# Side-chain replacements in an antibody Fv against an XRE family regulator

The target was an XRE family transcriptional regulator from Bacillota, or possibly one domain of it.

Target sequence: MKGTLETIRIAKGYSQSEMARKLEIPTSTYYVYETGKRKVPMDIAEKVSKILGEDINDIFLPATFTVSKTKTNHTA

Its site comprised helical residues (T4, E6–I8, I10–K12, E18, K22, K50, I51 and D58) and loop residues (M1, G13, Y14 and G53–D55). The binder was an antibody Fv, whose heavy and light chains are each numbered sequentially.

Starting design: VH: DVQLQESGPSLVKPSQTLSLTCSVTGDSITNNGWSWIRKFPGNRLEYMGYVSIDGITKYNPSLKSRISITRDTSKNQYYLDLNSVTTEDTATYYCANESTGYWGQGTLVTVSA VL: DIVLTQSPATLSVTPGNSVSLSCRASQSVRLALHWYQQKSHESPRLLIKYAKMSVSGIPSRFSGSGSGTDFTLSINSVETEDFGMYFCQQLYLGKYTFGGGTKLEIK

Predicted starting complex, target first:
Amino acid sequence: MKGTLETIRIAKGYSQSEMARKLEIPTSTYYVYETGKRKVPMDIAEKVSKILGEDINDIFLPATFTVSKTKTNHTA
Amino acid sequence: DVQLQESGPSLVKPSQTLSLTCSVTGDSITNNGWSWIRKFPGNRLEYMGYVSIDGITKYNPSLKSRISITRDTSKNQYYLDLNSVTTEDTATYYCANESTGYWGQGTLVTVSA
Amino acid sequence: DIVLTQSPATLSVTPGNSVSLSCRASQSVRLALHWYQQKSHESPRLLIKYAKMSVSGIPSRFSGSGSGTDFTLSINSVETEDFGMYFCQQLYLGKYTFGGGTKLEIK
Repeated sequence: MKGTLETIRIAKGYSQSEMARKLEIPTSTYYVYETGKRKVPMDIAEKVSKILGEDINDIFLPATFTVSKTKTNHTA
Repeated sequence: DVQLQESGPSLVKPSQTLSLTCSVTGDSITNNGWSWIRKFPGNRLEYMGYVSIDGITKYNPSLKSRISITRDTSKNQYYLDLNSVTTEDTATYYCANESTGYWGQGTLVTVSA
Repeated sequence: DIVLTQSPATLSVTPGNSVSLSCRASQSVRLALHWYQQKSHESPRLLIKYAKMSVSGIPSRFSGSGSGTDFTLSINSVETEDFGMYFCQQLYLGKYTFGGGTKLEIK
């Protein structure tokens, strides 16, 4: 279950830098989201779901990724 | 929920272009990526290609010179064009969303003189 | 291209017994492998995604394992509705090759 976002990203053929670019965030910020070191804001989670073409609950349903309902303020 | 339906000719002559339409209901085609997959006689499945949310296409290399996948977001449809068909292109053609597992019913296309 | 080899081509089983279906990739696809069931005159049905992930509405007797090049679909206590064709598909780096299939039939 861990690494679900990473598995799906690789399966869809995206690098971390490509994901970060599409999300309009720094690659380092994407990395901390993908590794579960930081909760993923809901607006980012929705964009990830659209980019990868997977349901948000399939990407983030395992408890290793938490999704925040607050508007994102990116700290990277 | 999301439904996919293939439409197009059931018979195509060799050397012509096979053109199919996938009509999607229940969601906008801009919210997902969409693919074409075919099943040959003898139960062999072949991935043909994919169009992403952003409209970027990815094709099976064996078909790259003959295949085109396009979409019309105003009609909520996406399309397959396969050029220069031969009898070896006889198959059941499916449109699908691989991430959700939604597939159309499939449409049999026979390539025959 | 990545080739997926499924074995055996046909697997005969008595209902109630458990079976394992094999899919071997010609090169590593990591965890990017899906399993499908297709019954006669039906569209394929997604059973397992990304090697091991359950799919909503699929009975728990279906499970997946493996990574890299060797993958297994397990069906615990086969039921009569499980007979049909089973396909694996790899999704590594945008190459979405299918295996040749395994026919699961009543013994």

All structures and binding outcomes here were computed, and none was measured. Each round was compared with the baseline, the best design up to that point. The first baseline was the starting design, which had no reliable binding pose.

## Round 1: light Y50F/L91E

With light Y50F/L91E, the binder likely ranked below the baseline. The replacements removed a hydroxyl from CDR-L2 and put an acid in CDR-L3. Neither design had a dependable pose to explain the decline, and the variant was discarded.

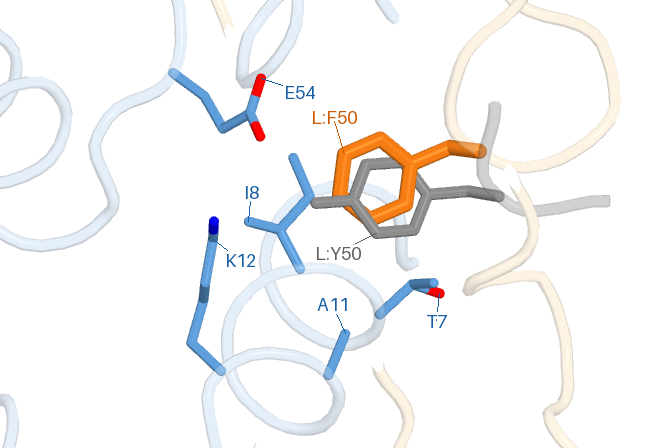
Light Y50F near target T7, I8, A11, K12 and E54, with the old side chain gray, the new one orange and target residues blue. In every panel, a dashed line is a polar contact in that particular model; the text goes by what most predictions agree on, which may be fewer bonds.

## Round 2: light Y50F/Y96D

After light Y50F/Y96D, the binder was predicted to hold the target more loosely than the baseline did. The same CDR-L2 replacement now accompanied an aromatic-to-acid change in CDR-L3. The pose remained uncertain, and neither was kept.

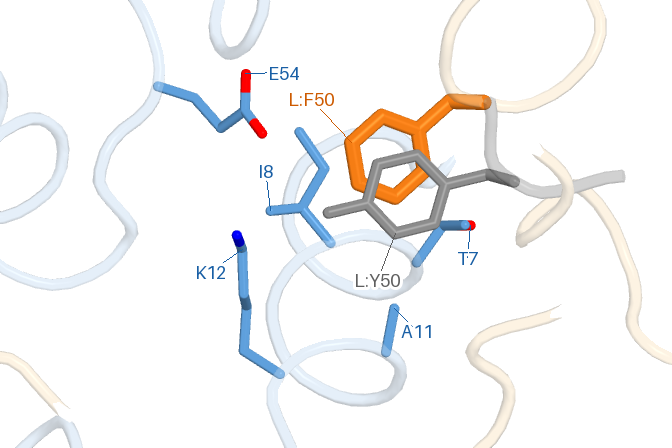
Light Y50F beside target T7, I8, A11, K12 and E54.

## Round 3: light Y50G/Y96R

The predicted effect of light Y50G/Y96R on binding was detrimental. Both tyrosine rings were removed, one for flexible glycine and one for cationic arginine. No trustworthy contacts emerged, and the baseline stood.

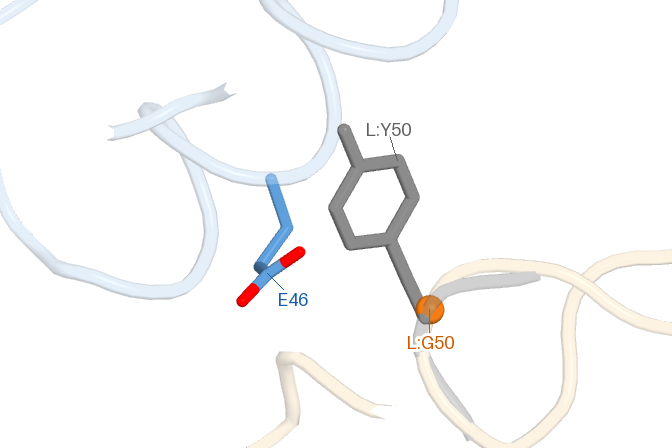
Light Y50G and target E46, with the old binder laid onto the new pose.

## Round 4: heavy S99K and light L91W

Heavy S99K with light L91W appeared, when modeled, to leave binding about unchanged. Larger side chains in CDR-H3 and CDR-L3 did not settle the pose and were not retained.

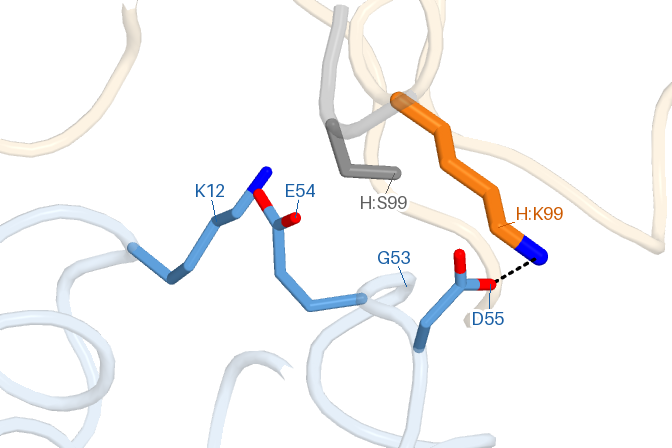
Heavy S99K near target K12, G53, E54 and D55.

## Round 5: light R30W/K49Y

With light R30W/K49Y, the binder likely fell below the baseline. Aromatic rings displaced positive charges in CDR-L1 and the framework next to CDR-L2. The pose was too uncertain to supply a reason, and the pair was dropped.

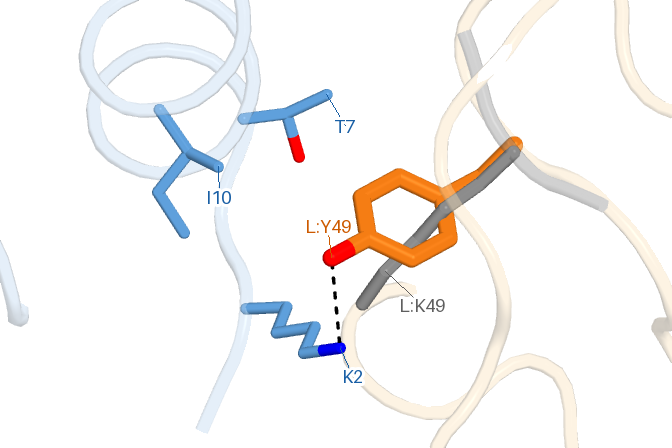
Light K49Y and target K2, T7 and I10, with the old binder laid onto the new pose.

## Round 6: heavy K58R and light L93Y

After heavy K58R and light L93Y, the predicted grip was about as tight as the baseline's. Heavy R58 in CDR-H2 preserved the charge and grazed target G13, while light Y93 in CDR-L3 found no consistent partner. Neither was adopted.

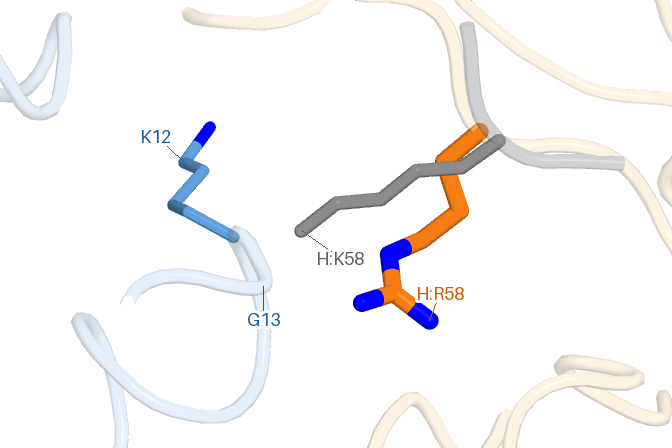
Heavy K58R and target K12 and G13, with the old binder laid onto the new pose.

## Round 7: heavy S99V and light Y50S

The computed effect of heavy S99V with light Y50S was detrimental. CDR-H3 lost a hydroxyl and CDR-L2 a ring, again without an interpretable pose. The starting design remained the baseline.

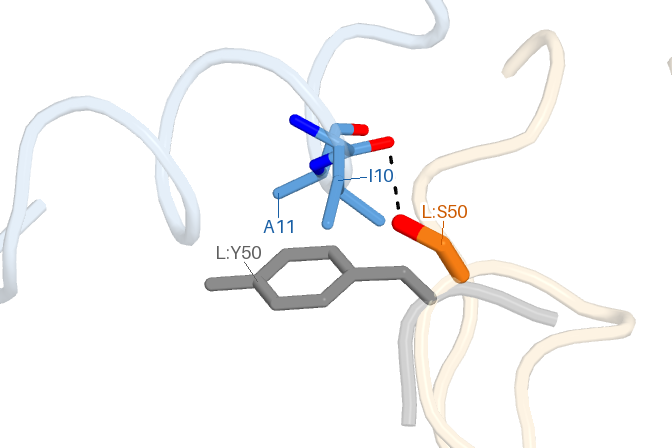
Light Y50S and target I10 and A11, with the old binder laid onto the new pose.

## Round 8: heavy I53T/T100R

In the model, heavy I53T/T100R appeared to enhance binding. Where there had been no reliable pose, heavy T53 in CDR-H2 now brushed target K50 and I51, and heavy R100 in CDR-H3 brushed target D55. A cation near that acid may have helped, but such faint contacts explained little. Both replacements entered the baseline.

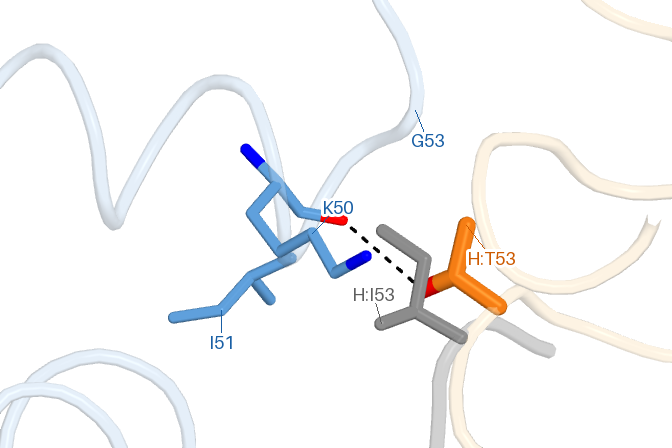
Heavy I53T near target K50, I51 and G53.

## Round 9: heavy S52R and light L93H

With heavy S52R and light L93H, the binder likely ranked far above the baseline. Heavy S52 in CDR-H2 had made no lasting contact. The longer arginine hydrogen-bonded to the backbone of target G13, lay against target Y14 and formed a salt bridge with target E18, despite the like charge of target K22 nearby. Heavy Y50 and D54 gained packing against target K12 and K22, respectively, and heavy T53 gained a hydrogen bond to target Y14.

Light position 93 had no stable contact before or after, so the arginine was the more plausible cause, although it was not tested alone. Both were carried forward.

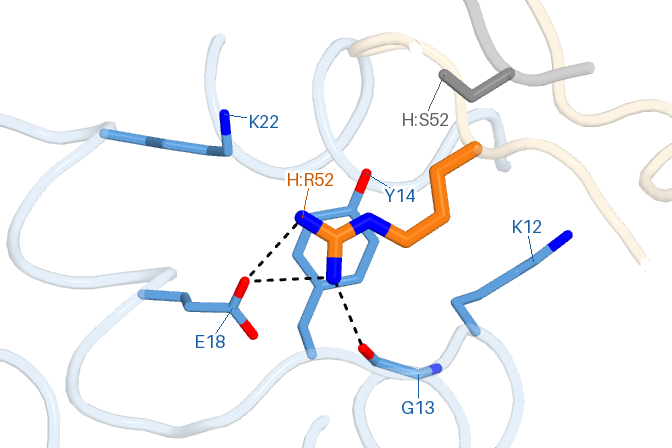
Heavy S52R among target K12, G13, Y14, E18 and K22.

## Round 10: heavy T57I and light L91V

After heavy T57I and light L91V, the binder was predicted to hold on more tightly than the baseline. Light V91 rested against target A11, as leucine had, and heavy position 57 in CDR-H2 still had no persistent partner. Heavy T53 lost hydrogen bonds to target Y14 and the target I51 backbone. The contacts did not account for the gain, but the pair joined the baseline.

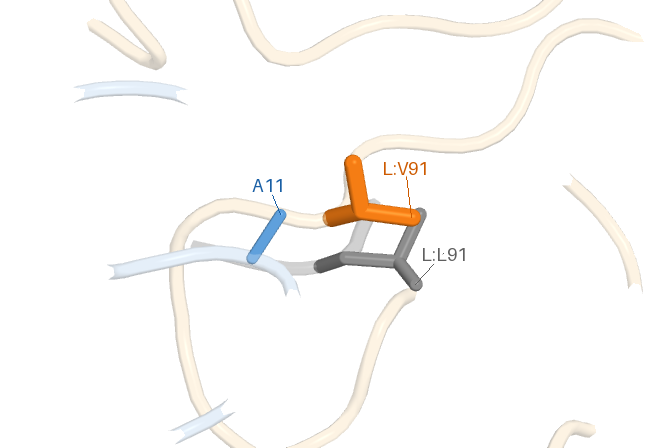
Light L91V beside target A11.

## Round 11: heavy D54S and light Y50R

The predicted effect of heavy D54S with light Y50R was severely detrimental. Heavy D54 in CDR-H2 had formed a salt bridge with target K22. Light Y50 had packed against target T7, I8 and E54 and hydrogen-bonded to the last. The variant had no reliable pose and was rejected. Serine lacks the charge and arginine the ring, so either loss could have been responsible.

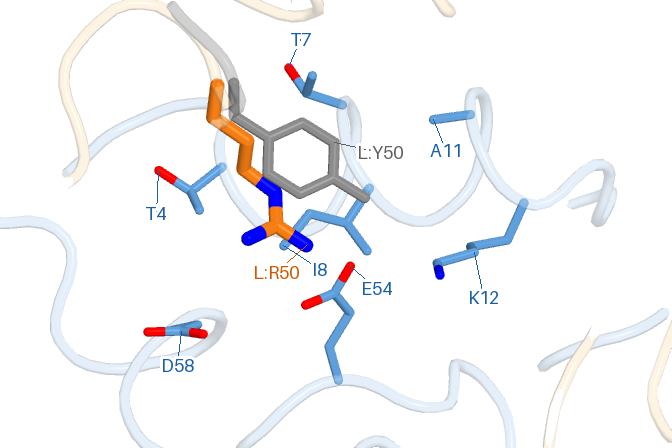
Light Y50R and target T4, T7, I8, A11, K12, E54 and D58, with the variant laid onto the earlier design's pose.

## Round 12: light R30G/Y96Q

As modeled, light R30G/Y96Q left binding essentially unaffected. Glycine gave up the salt bridge to target E6. Glutamine only skimmed target A11, whereas tyrosine had hydrogen-bonded to the backbone of target I10 and A11. These bonds therefore seemed dispensable, but the baseline was kept.

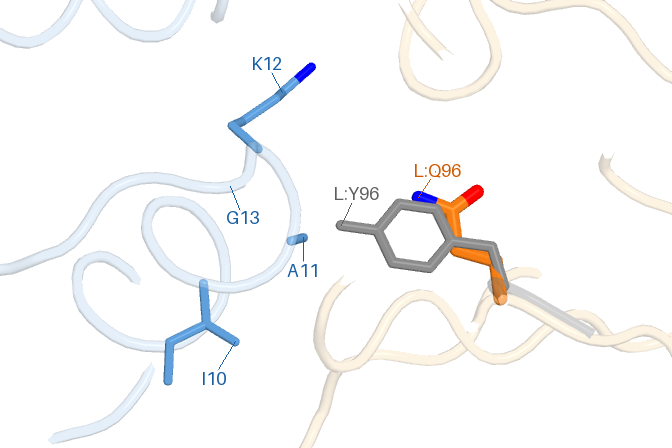
Light Y96Q near target I10, A11, K12 and G13.

## Round 13: heavy Y50F/R52Y

With heavy Y50F/R52Y, the binder likely ranked far below the baseline. In CDR-H2, heavy F50 kept only marginal contact with target K12. Heavy Y52 packed against target K12 and Y14 but lacked arginine's bonds to target G13 and E18. Heavy D54 also lost its packing on target K22, and heavy S99 its hydrogen bonds to target K12 and E54. Aromatic packing apparently could not substitute for this polar network, and the pair was discarded.

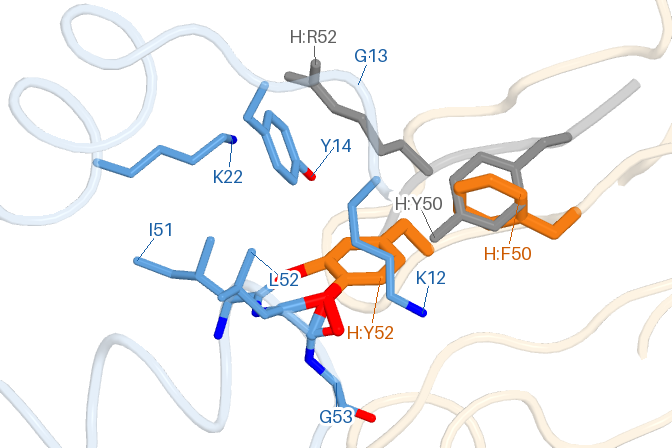
Heavy Y50F/R52Y among target K12, G13, Y14, K22, I51, L52 and G53.

## Round 14: heavy D54N and light R30G

After heavy D54N and light R30G, the predicted hold was far looser than the baseline's. Asparagine, similar in size to aspartate but uncharged, lost the salt bridge and only grazed target Y14 and K22. Light G30 again forfeited the bridge to target E6, and light Y50 stopped packing against target E54. Since light R30G had been tolerated in round 12, the missing heavy-chain acid was the likelier cause. The baseline stood.

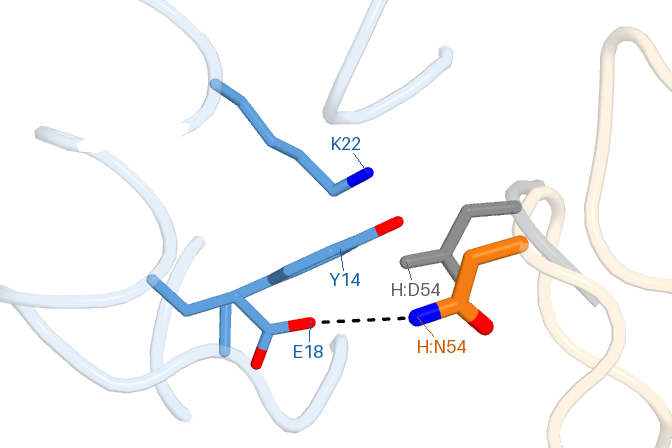
Heavy D54N near target Y14, E18 and K22.

## Round 15: heavy N32H and light Y92D

The computed effect of heavy N32H with light Y92D was neutral. Histidine in CDR-H1 touched target G53 as lightly as asparagine had. Aspartate in CDR-L3 lost most of tyrosine's packing against target I10, and the bridge from light R30 to target E6 disappeared. These contacts seemed secondary, and neither replacement was kept.

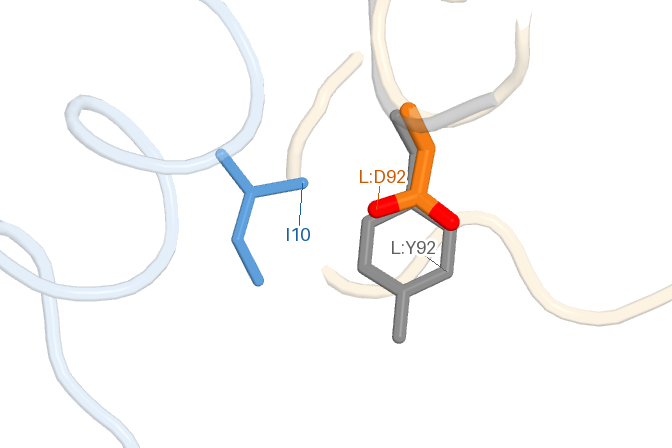
Light Y92D beside target I10.

## Round 16: heavy R52E and light L31R

Modeling heavy R52E with light L31R suggested greatly impaired binding. Glutamate hydrogen-bonded to target Y14 but lost the bonds to target G13 and E18, and heavy D54 no longer packed against target K22. Light R31 in CDR-L1 kept leucine's contact with target M1 and added a hydrogen bond to the target K2 backbone. Charge reversal near target E18 probably dominated, and the variant was rejected.

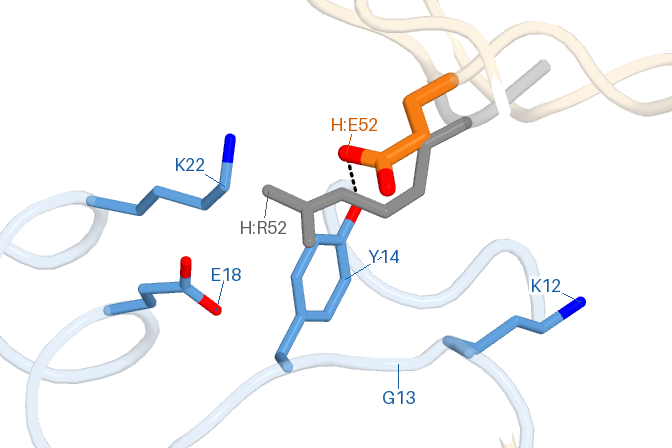
Heavy R52E among target K12, G13, Y14, E18 and K22.

## The resulting design

The best design came from round 10 and carried heavy S52R/I53T/T57I/T100R and light L91V/L93H. Its predicted binding was far better than the starting design's, with moderate confidence in the interface.

Final design: VH: DVQLQESGPSLVKPSQTLSLTCSVTGDSITNNGWSWIRKFPGNRLEYMGYVRTDGIIKYNPSLKSRISITRDTSKNQYYLDLNSVTTEDTATYYCANESRGYWGQGTLVTVSA VL: DIVLTQSPATLSVTPGNSVSLSCRASQSVRLALHWYQQKSHESPRLLIKYAKMSVSGIPSRFSGSGSGTDFTLSINSVETEDFGMYFCQQVYHGKYTFGGGTKLEIK

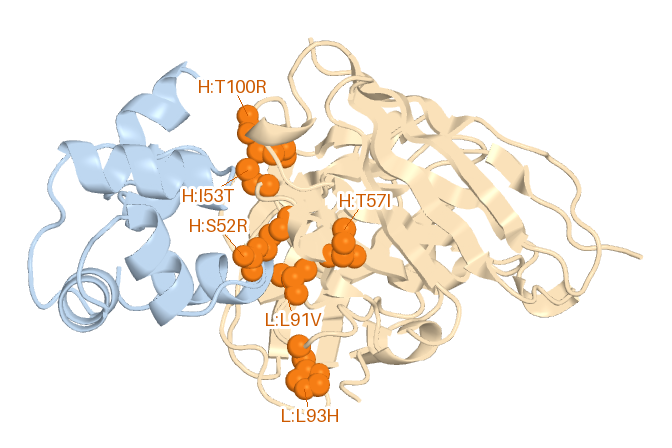
The whole final complex, with the target pale blue, the binder pale orange and side chains differing from the start as orange spheres.

## What the target favors

The predictions favored a pair of opposite charges in CDR-H2: arginine at heavy 52, reaching target G13, Y14 and E18, and aspartate at heavy 54, paired with target K22. They also favored tyrosine at light 50, against target T7, I8 and E54. Every variant that removed one of these fared worse, though always with a second replacement present.

Supporting contacts came from heavy Y50 against target K12, the heavy S99 hydroxyl bonded to target K12 and E54, light K49 bridging target E54 and D58, and the small hydrophobic light V91 against target A11. Light positions 30, 92 and 96 appeared more permissive. The predictions argued chiefly against an aromatic or acidic residue at heavy 52, a neutral residue at heavy 54, and loss of the tyrosine at light 50.